Engineer: The target is bleomycin resistance protein: MIKKSIPQLPSLDLLKSKKFYEEKLGFKTLKEYDDILLLEKDGFELHLWLCDDPSIPQNSSVYYHVDSIDSMYADYNNKGIVHKNAHLSDKPWGMREFYVLDLDGNLLKFGKTIEN

The starting minibinder is: LSKTKKDFKSNRDYFEYLKREQYRYGSGLQNAIVRDTPKKVYYARMAQAVIDAVAELLPDVHGDPSLGDDVEAALYSFRDELQTLIDLVNQ

Backbone model:
Amino acid sequence: MIKKSIPQLPSLDLLKSKKFYEEKLGFKTLKEYDDILLLEKDGFELHLWLCDDPSIPQNSSVYYHVDSIDSMYADYNNKGIVHKNAHLSDKPWGMREFYVLDLDGNLLKFGKTIEN
Amino acid sequence: LSKTKKDFKSNRDYFEYLKREQYRYGSGLQNAIVRDTPKKVYYARMAQAVIDAVAELLPDVHGDPSLGDDVEAALYSFRDELQTLIDLVNQ
């Protein structure tokens, strides 16, 4: 039985990523190493590993199902980090979504099932 | 699209196929738009193919008493929401 899933995303600069994830995305740092940063938000871990290939973040993503998507969107949009072509909207696949790119191009997708 | 209307025994089966294709190409298009990659042109073309297939199926849904208003509503949603995504590529 799988017990937990922890995303592993690349970072080109862990200190810059730490600042972005803490100040803009509201993550907390659990542990800092030279080559990996352990973050947490709402009881869910995210690990950033130090990467030297810029193409890897530009092809990496995570998809978060969230419950209070409108308030999370308002917070992130006020901080100017929601992607201009991915503002909060209802998608034809039954999800209400918005997207954020981190500093290195990792795609953070946020969605909630549309309830009828 | 790899299949067409003639590949299906019923309008219901064709609808279920289009429901999967709109997710596949709609979500791919949204991701490609945000990442601003050349793949957005491909996904926009495939999303347009879904819209065209929806237009082909809609008259048959209107004439099929075995299909409810929910199928028709879903097809309009596929068309309109995919068109919104395609319009972002052309912006």

All structures and binding outcomes here are computed predictions, and none is measured.

What happens on mutating the binder's glutamate 81 to phenylalanine?

Analyst: The predicted effect is positive, and this variant becomes the current lead. Glu81, on helix 3, touches only the target's Pro92, whereas phenylalanine lies against Lys91, Pro92 and Trp93. A broad nonpolar ring probably suits the proline and tryptophan rings better than a carboxylate does. The gain comes even though the binder's Gln30 loses its hydrogen bond to Lys91.

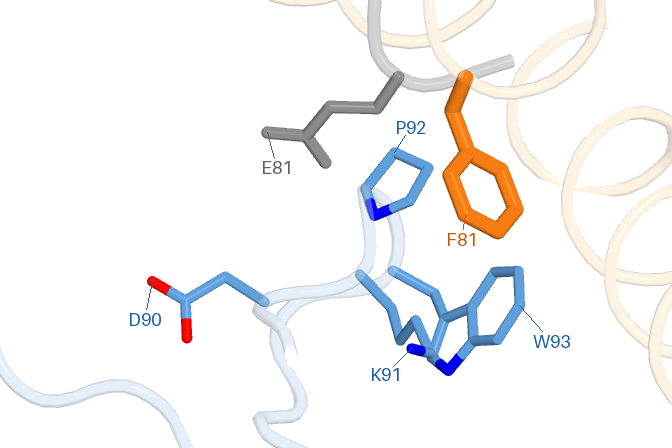
Glutamate 81 to phenylalanine, with the old side chain in gray, the new one in orange, and target residues including Lys91, Pro92 and Trp93 in blue. Here and below, any dashes link polar atoms that lie close in one sampled model; some don't hold up in repeat predictions, and the text doesn't count them.

Engineer: What about glycine 26 to leucine with arginine 35 to histidine, both on the binder's helix 1?

Analyst: The pair is computed to be strongly unfavorable. In the current lead, Gly26 just grazes the target's Trp93. Arg35 hydrogen bonds to the target backbone at Gln58, Ser60 and Gly105, and rests against Gln58, Asn59 and Leu107. The variant has no reliable predicted placement, so its contacts cannot show which mutation is responsible.

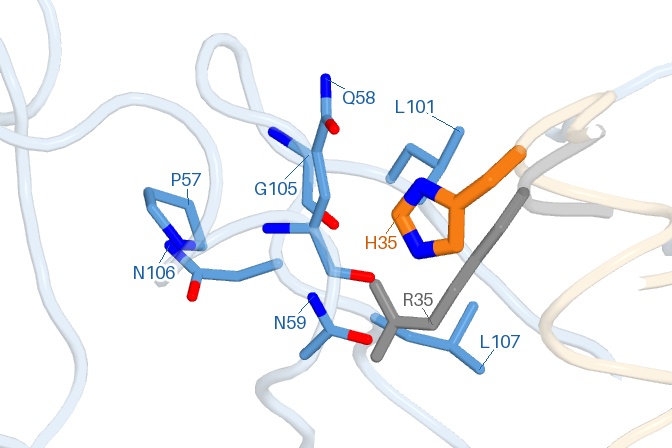
Arginine 35 to histidine, near the target's Gln58, Asn59, Gly105 and Leu107.

Engineer: And arginine 35 to valine with phenylalanine 81 to isoleucine?

Analyst: The predicted effect is strongly negative, and the binder's position becomes uncertain. Valine cannot supply arginine's side-chain hydrogen bonds, and isoleucine lacks the flat ring that covers the target's Lys91 to Trp93. Both patches may suffer at once.

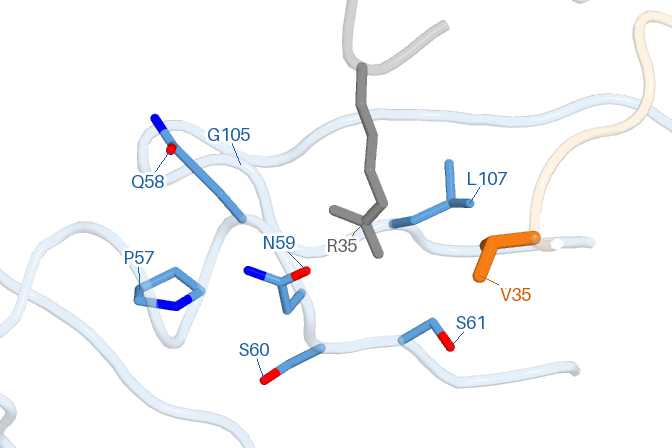
Arginine 35 to valine, overlaid on the earlier design's pose beside the target's Gln58, Ser60 and Gly105.

Engineer: How does glutamine 22 to glutamate fare alongside valine 34 to serine?

Analyst: It is computed to be very unfavorable, with no dependable model of the complex. In the current lead, these helix 1 residues meet different parts of the target: Gln22 touches Pro92, while Val34 sits against His83 and Leu101 and hydrogen bonds to His83 through its own backbone. Serine would offer less nonpolar surface and glutamate would add a charge, but their effects cannot be separated.

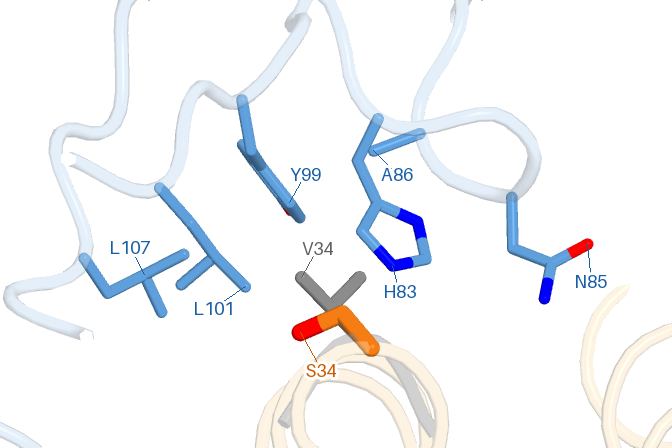
Valine 34 to serine, overlaid on the earlier design's pose near the target's His83, Tyr99 and Leu101.

Engineer: Suppose the mutations are valine 34 to asparagine and arginine 35 to asparagine.

Analyst: The predicted effect is large and negative. No trustworthy arrangement emerges, so the explanation is inferred: Asn34 would put a polar amide by the target's Leu101, and Asn35 is probably too short to span the backbone groups that arginine reaches.

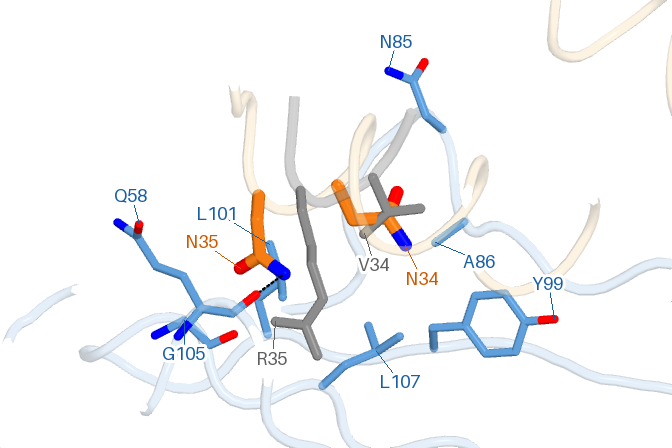
Valine 34 to asparagine and arginine 35 to asparagine, with the target's Gln58, Leu101, Gly105 and Leu107.

Engineer: What of asparagine 31 to tyrosine with arginine 35 to tyrosine?

Analyst: This variant is computed to be highly unfavorable, and the current lead still carries only the Phe81 mutation. Asn31 lies a helical turn from Arg35, and both touch the target's Leu107. Bulky rings might crowd that spot, but the modelled complex is too uncertain to show it.

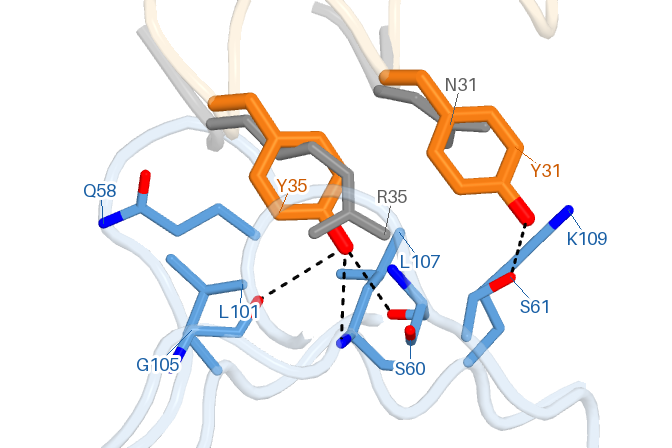
Asparagine 31 to tyrosine and arginine 35 to tyrosine, with the target's Gln58, Ser60, Leu107 and Lys109.

Engineer: How about glutamine 30 to leucine with leucine 88 to isoleucine?

Analyst: Together they are computed to be favorable, and both join the current lead. On helix 1, Leu30 keeps glutamine's contact with the target's Tyr99 but gives up a hydrogen bond to the backbone of Asn85. On helix 3, Ile88 touches that same Asn85, as leucine does. A nonpolar side chain may sit well against the tyrosine ring, but no new contact explains the gain, and neither mutation can take the credit alone.

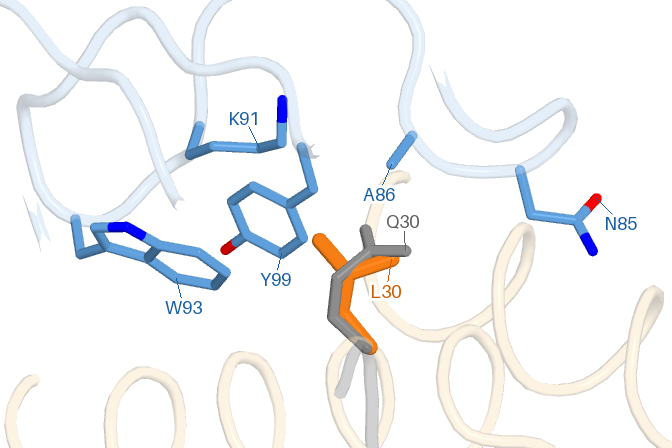
Glutamine 30 to leucine, among the target's Asn85, Lys91, Trp93 and Tyr99.

Engineer: What does asparagine 31 to aspartate do?

Analyst: Its predicted effect is positive, so it is carried forward. In the current lead, Asn31 hydrogen bonds to the target's Lys109. Aspartate forms a salt bridge with that lysine and also touches the target's Leu107. Since the side chains are nearly the same size, the complementary charge is the likely benefit.

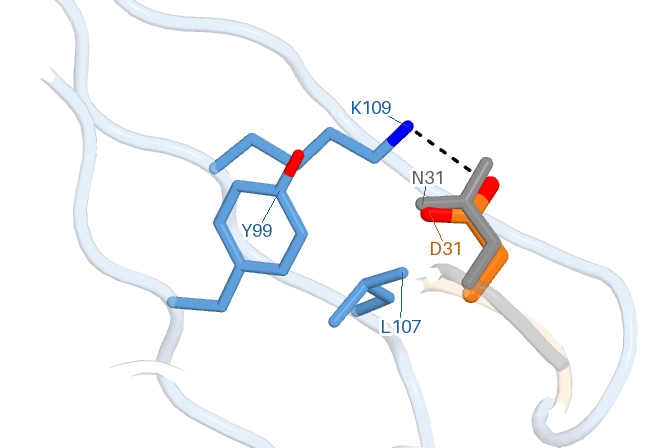
Asparagine 31 to aspartate, beside the target's Tyr99, Leu107 and Lys109.

Engineer: And serine 27 to threonine with arginine 35 to histidine?

Analyst: That combination is computed to be unfavorable. Thr27, on helix 1, meets the target's Trp93 just as serine does. His35 retains the hydrogen bonds to the target backbone at Gln58 and Gly105 but misses Ser60, and the binder's Val34 loses its backbone hydrogen bond to His83. Those losses plausibly explain the decline, though a cost from threonine cannot be excluded.

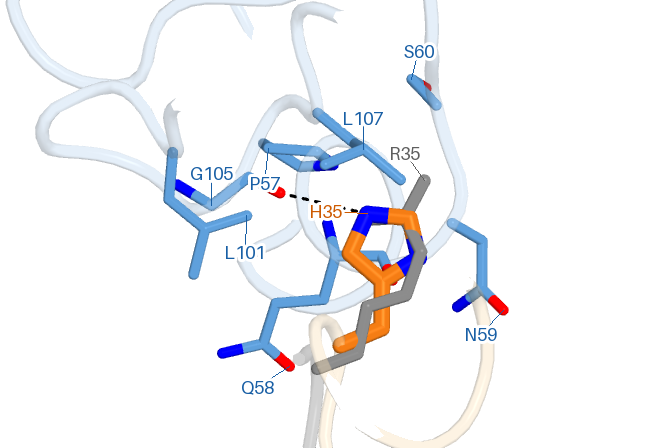
Arginine 35 to histidine, with the target's Gln58, Ser60, Gly105 and Leu107.

Engineer: What happens with valine 34 to threonine alone?

Analyst: The predicted effect is negative. Threonine preserves the backbone hydrogen bond to the target's His83, stays against His83 and Leu101, and adds Leu107, so lost contacts are not the explanation. It replaces a methyl group with a hydroxyl, which is probably costly to shield from water beside those leucines.

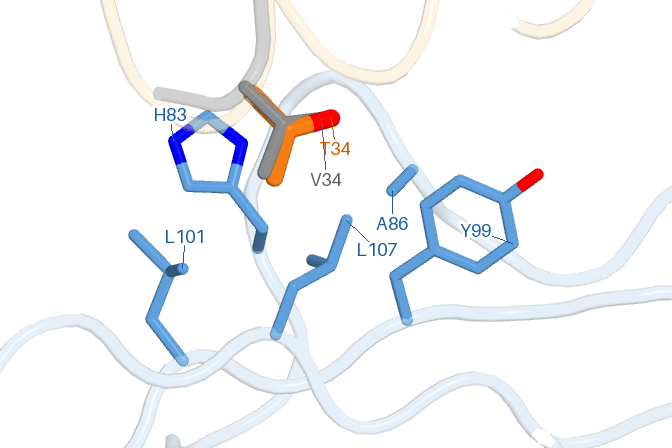
Valine 34 to threonine, next to the target's His83, Leu101 and Leu107.

Engineer: And arginine 35 to leucine by itself?

Analyst: It is computed to be unfavorable. Leucine still touches the target's Leu107, but loses the hydrogen bonds to Gln58, Ser60 and Gly105, along with the packing against Gln58 and Asn59. This suggests that nonpolar contact alone cannot replace arginine, whose long side chain ends in a group well suited to donating hydrogen bonds to backbone carbonyls.

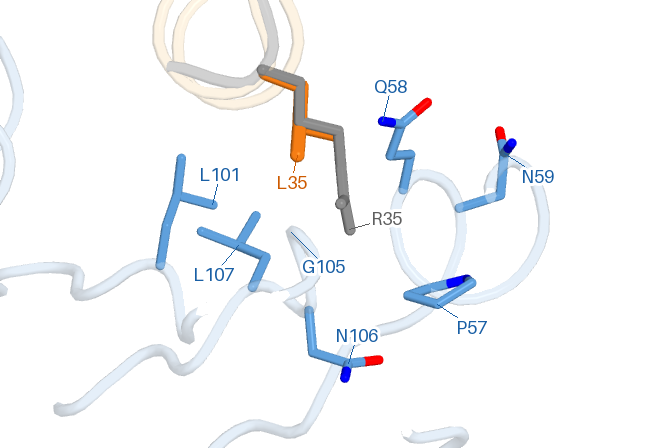
Arginine 35 to leucine, near the target's Gln58, Asn59, Gly105 and Leu107.

Engineer: What comes of glycine 26 to isoleucine?

Analyst: A large negative effect is predicted. Where glycine only brushes the target's Trp93, isoleucine presses against Pro92 and Trp93. Meanwhile the binder's Gln22 loses contact with Pro92, and its Phe81 with Trp93. The added bulk seems to wedge this target loop away from its other partners, which would also fit the earlier variant containing Leu26.

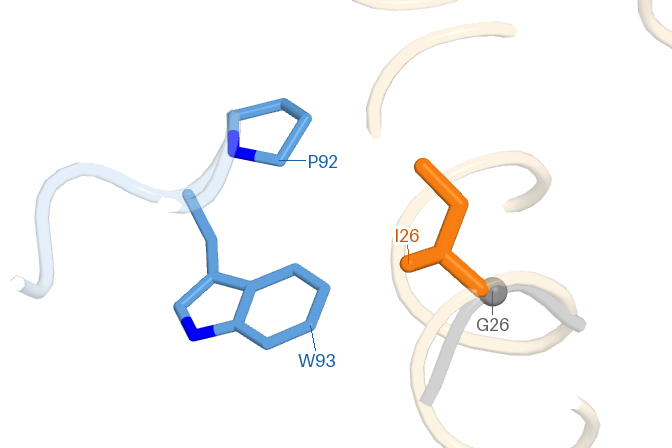
Glycine 26 to isoleucine, beside the target's Pro92 and Trp93.

Engineer: How does arginine 35 to alanine do with phenylalanine 81 to valine?

Analyst: The variant is computed to be strongly unfavorable. Ala35 loses arginine's hydrogen bonds and scarcely reaches the target's Gln58, while Val81 keeps Pro92 but lets go of Lys91 and Trp93. Elsewhere, the binder's Gln22 gains a hydrogen bond to the Pro92 backbone, and its Leu30 and Asp31 gain packing against Trp93 and Lys109, respectively. These apparently cannot make up for trimming both large side chains.

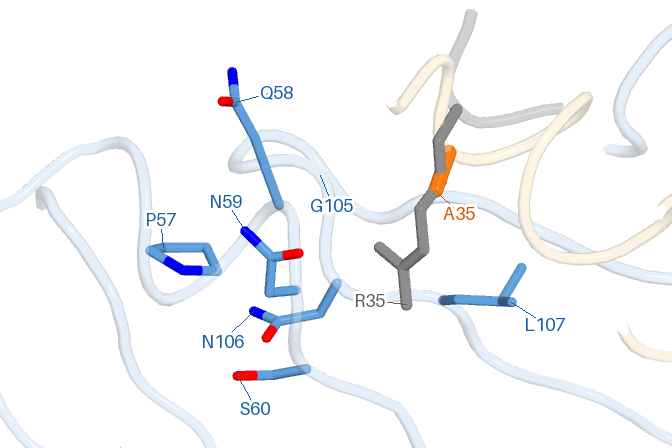
Arginine 35 to alanine, with the target's Gln58, Ser60, Gly105 and Leu107.

Engineer: What about glutamine 22 to methionine with leucine 30 to glutamate?

Analyst: The predicted effect is about neutral, so the current lead stays. Met22 keeps the target's Pro92 and adds Trp93. Glu30 remains against the target's Tyr99, hydrogen bonds to it and forms a salt bridge with Lys91, while the binder's Val34 picks up Asn85. However, Glu30 also lies near the target's Glu97. Repulsion between those like charges may offset the gains, or the two mutations may cancel each other.

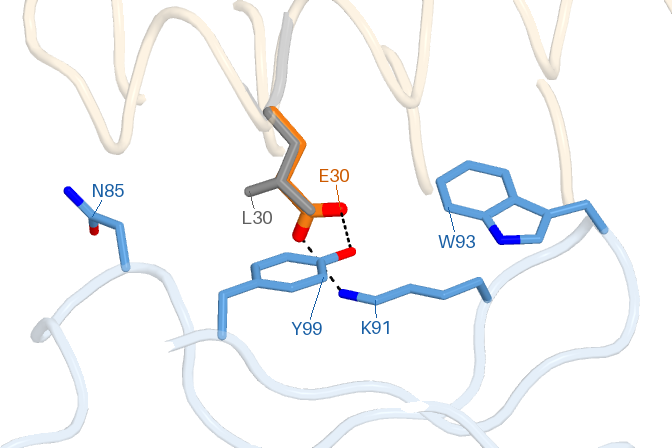
Leucine 30 to glutamate, among the target's Asn85, Lys91, Trp93 and Tyr99.

Engineer: And valine 34 to leucine with arginine 35 to histidine?

Analyst: The computed effect is strongly negative. His35 keeps the same target partners as arginine here. Leu34 still touches the target's His83 and spreads onto Asn85, Ala86, Tyr99 and Leu107, but loses Leu101 and the backbone hydrogen bond to His83. The binder's Ile33 also parts from Asn85. The larger leucine may shift the helix, although histidine could contribute by forming weaker interactions than arginine.

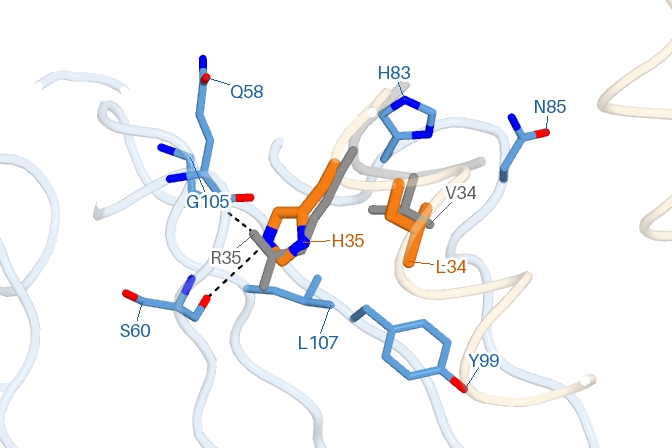
Valine 34 to leucine and arginine 35 to histidine, with the target's Gln58, His83, Asn85, Tyr99 and Leu107.

Engineer: What does lysine 39 to histidine do?

Analyst: It is computed to be essentially neutral and is not kept. Lys39, on helix 2, only skims the target's Asn59, and histidine makes no consistent contact. The binder's Arg35 loses its packing against Gln58 but retains its hydrogen bonds. Position 39 appears peripheral.

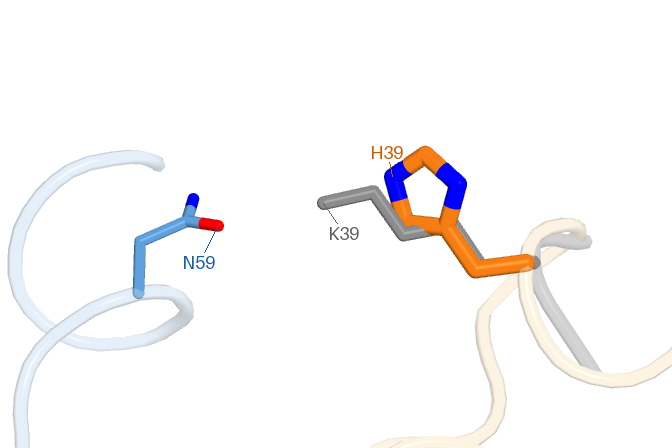
Lysine 39 to histidine, shown with the target's Asn59.

Engineer: Which variant is best overall?

Analyst: The one combining glutamate 81 to phenylalanine, glutamine 30 to leucine, leucine 88 to isoleucine and asparagine 31 to aspartate. It is computed to be far more favorable than the start, with a confidently predicted interface.

Its sequence is: LSKTKKDFKSNRDYFEYLKREQYRYGSGLLDAIVRDTPKKVYYARMAQAVIDAVAELLPDVHGDPSLGDDVEAALYSFRDFLQTLIDIVNQ

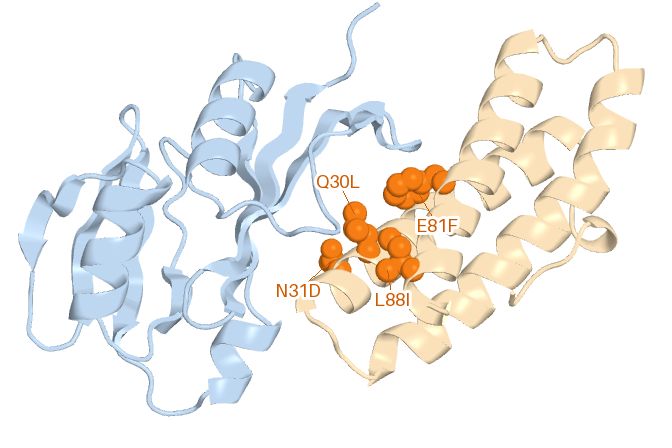
The whole final complex, with the target in pale blue, the binder in pale orange and the side chains that differ from the start as orange spheres.

Engineer: So what does this target want from a binder?

Analyst: The predictions favor an interface carried mainly by helix 1. There they prefer arginine at 35 to reach the target backbone at Gln58, Ser60 and Gly105, a compact nonpolar valine at 34 against the target's His83 and Leu101, and a short acidic side chain at 31 facing its Lys109. Position 30 looks more tolerant: leucine serves against the target's Tyr99, and glutamate fares similarly when paired with Met22.

Around the target's Pro92 and Trp93, they favor an aromatic ring at binder position 81 and glycine at 26 to leave room. The binder's Gln22, Tyr23, Ser27 and Phe78 also line that loop, while its Ile33 and Ile88 meet the target's Asn85.

They disfavor bulk at 26, polar side chains at 34 and replacing Arg35. Leucine at 34, tyrosine at 31 and smaller side chains at 81 also look risky, though each appears only alongside an Arg35 mutation. Throughout, extra contacts do little for predicted binding when they displace existing ones or bring polar groups against nonpolar surfaces.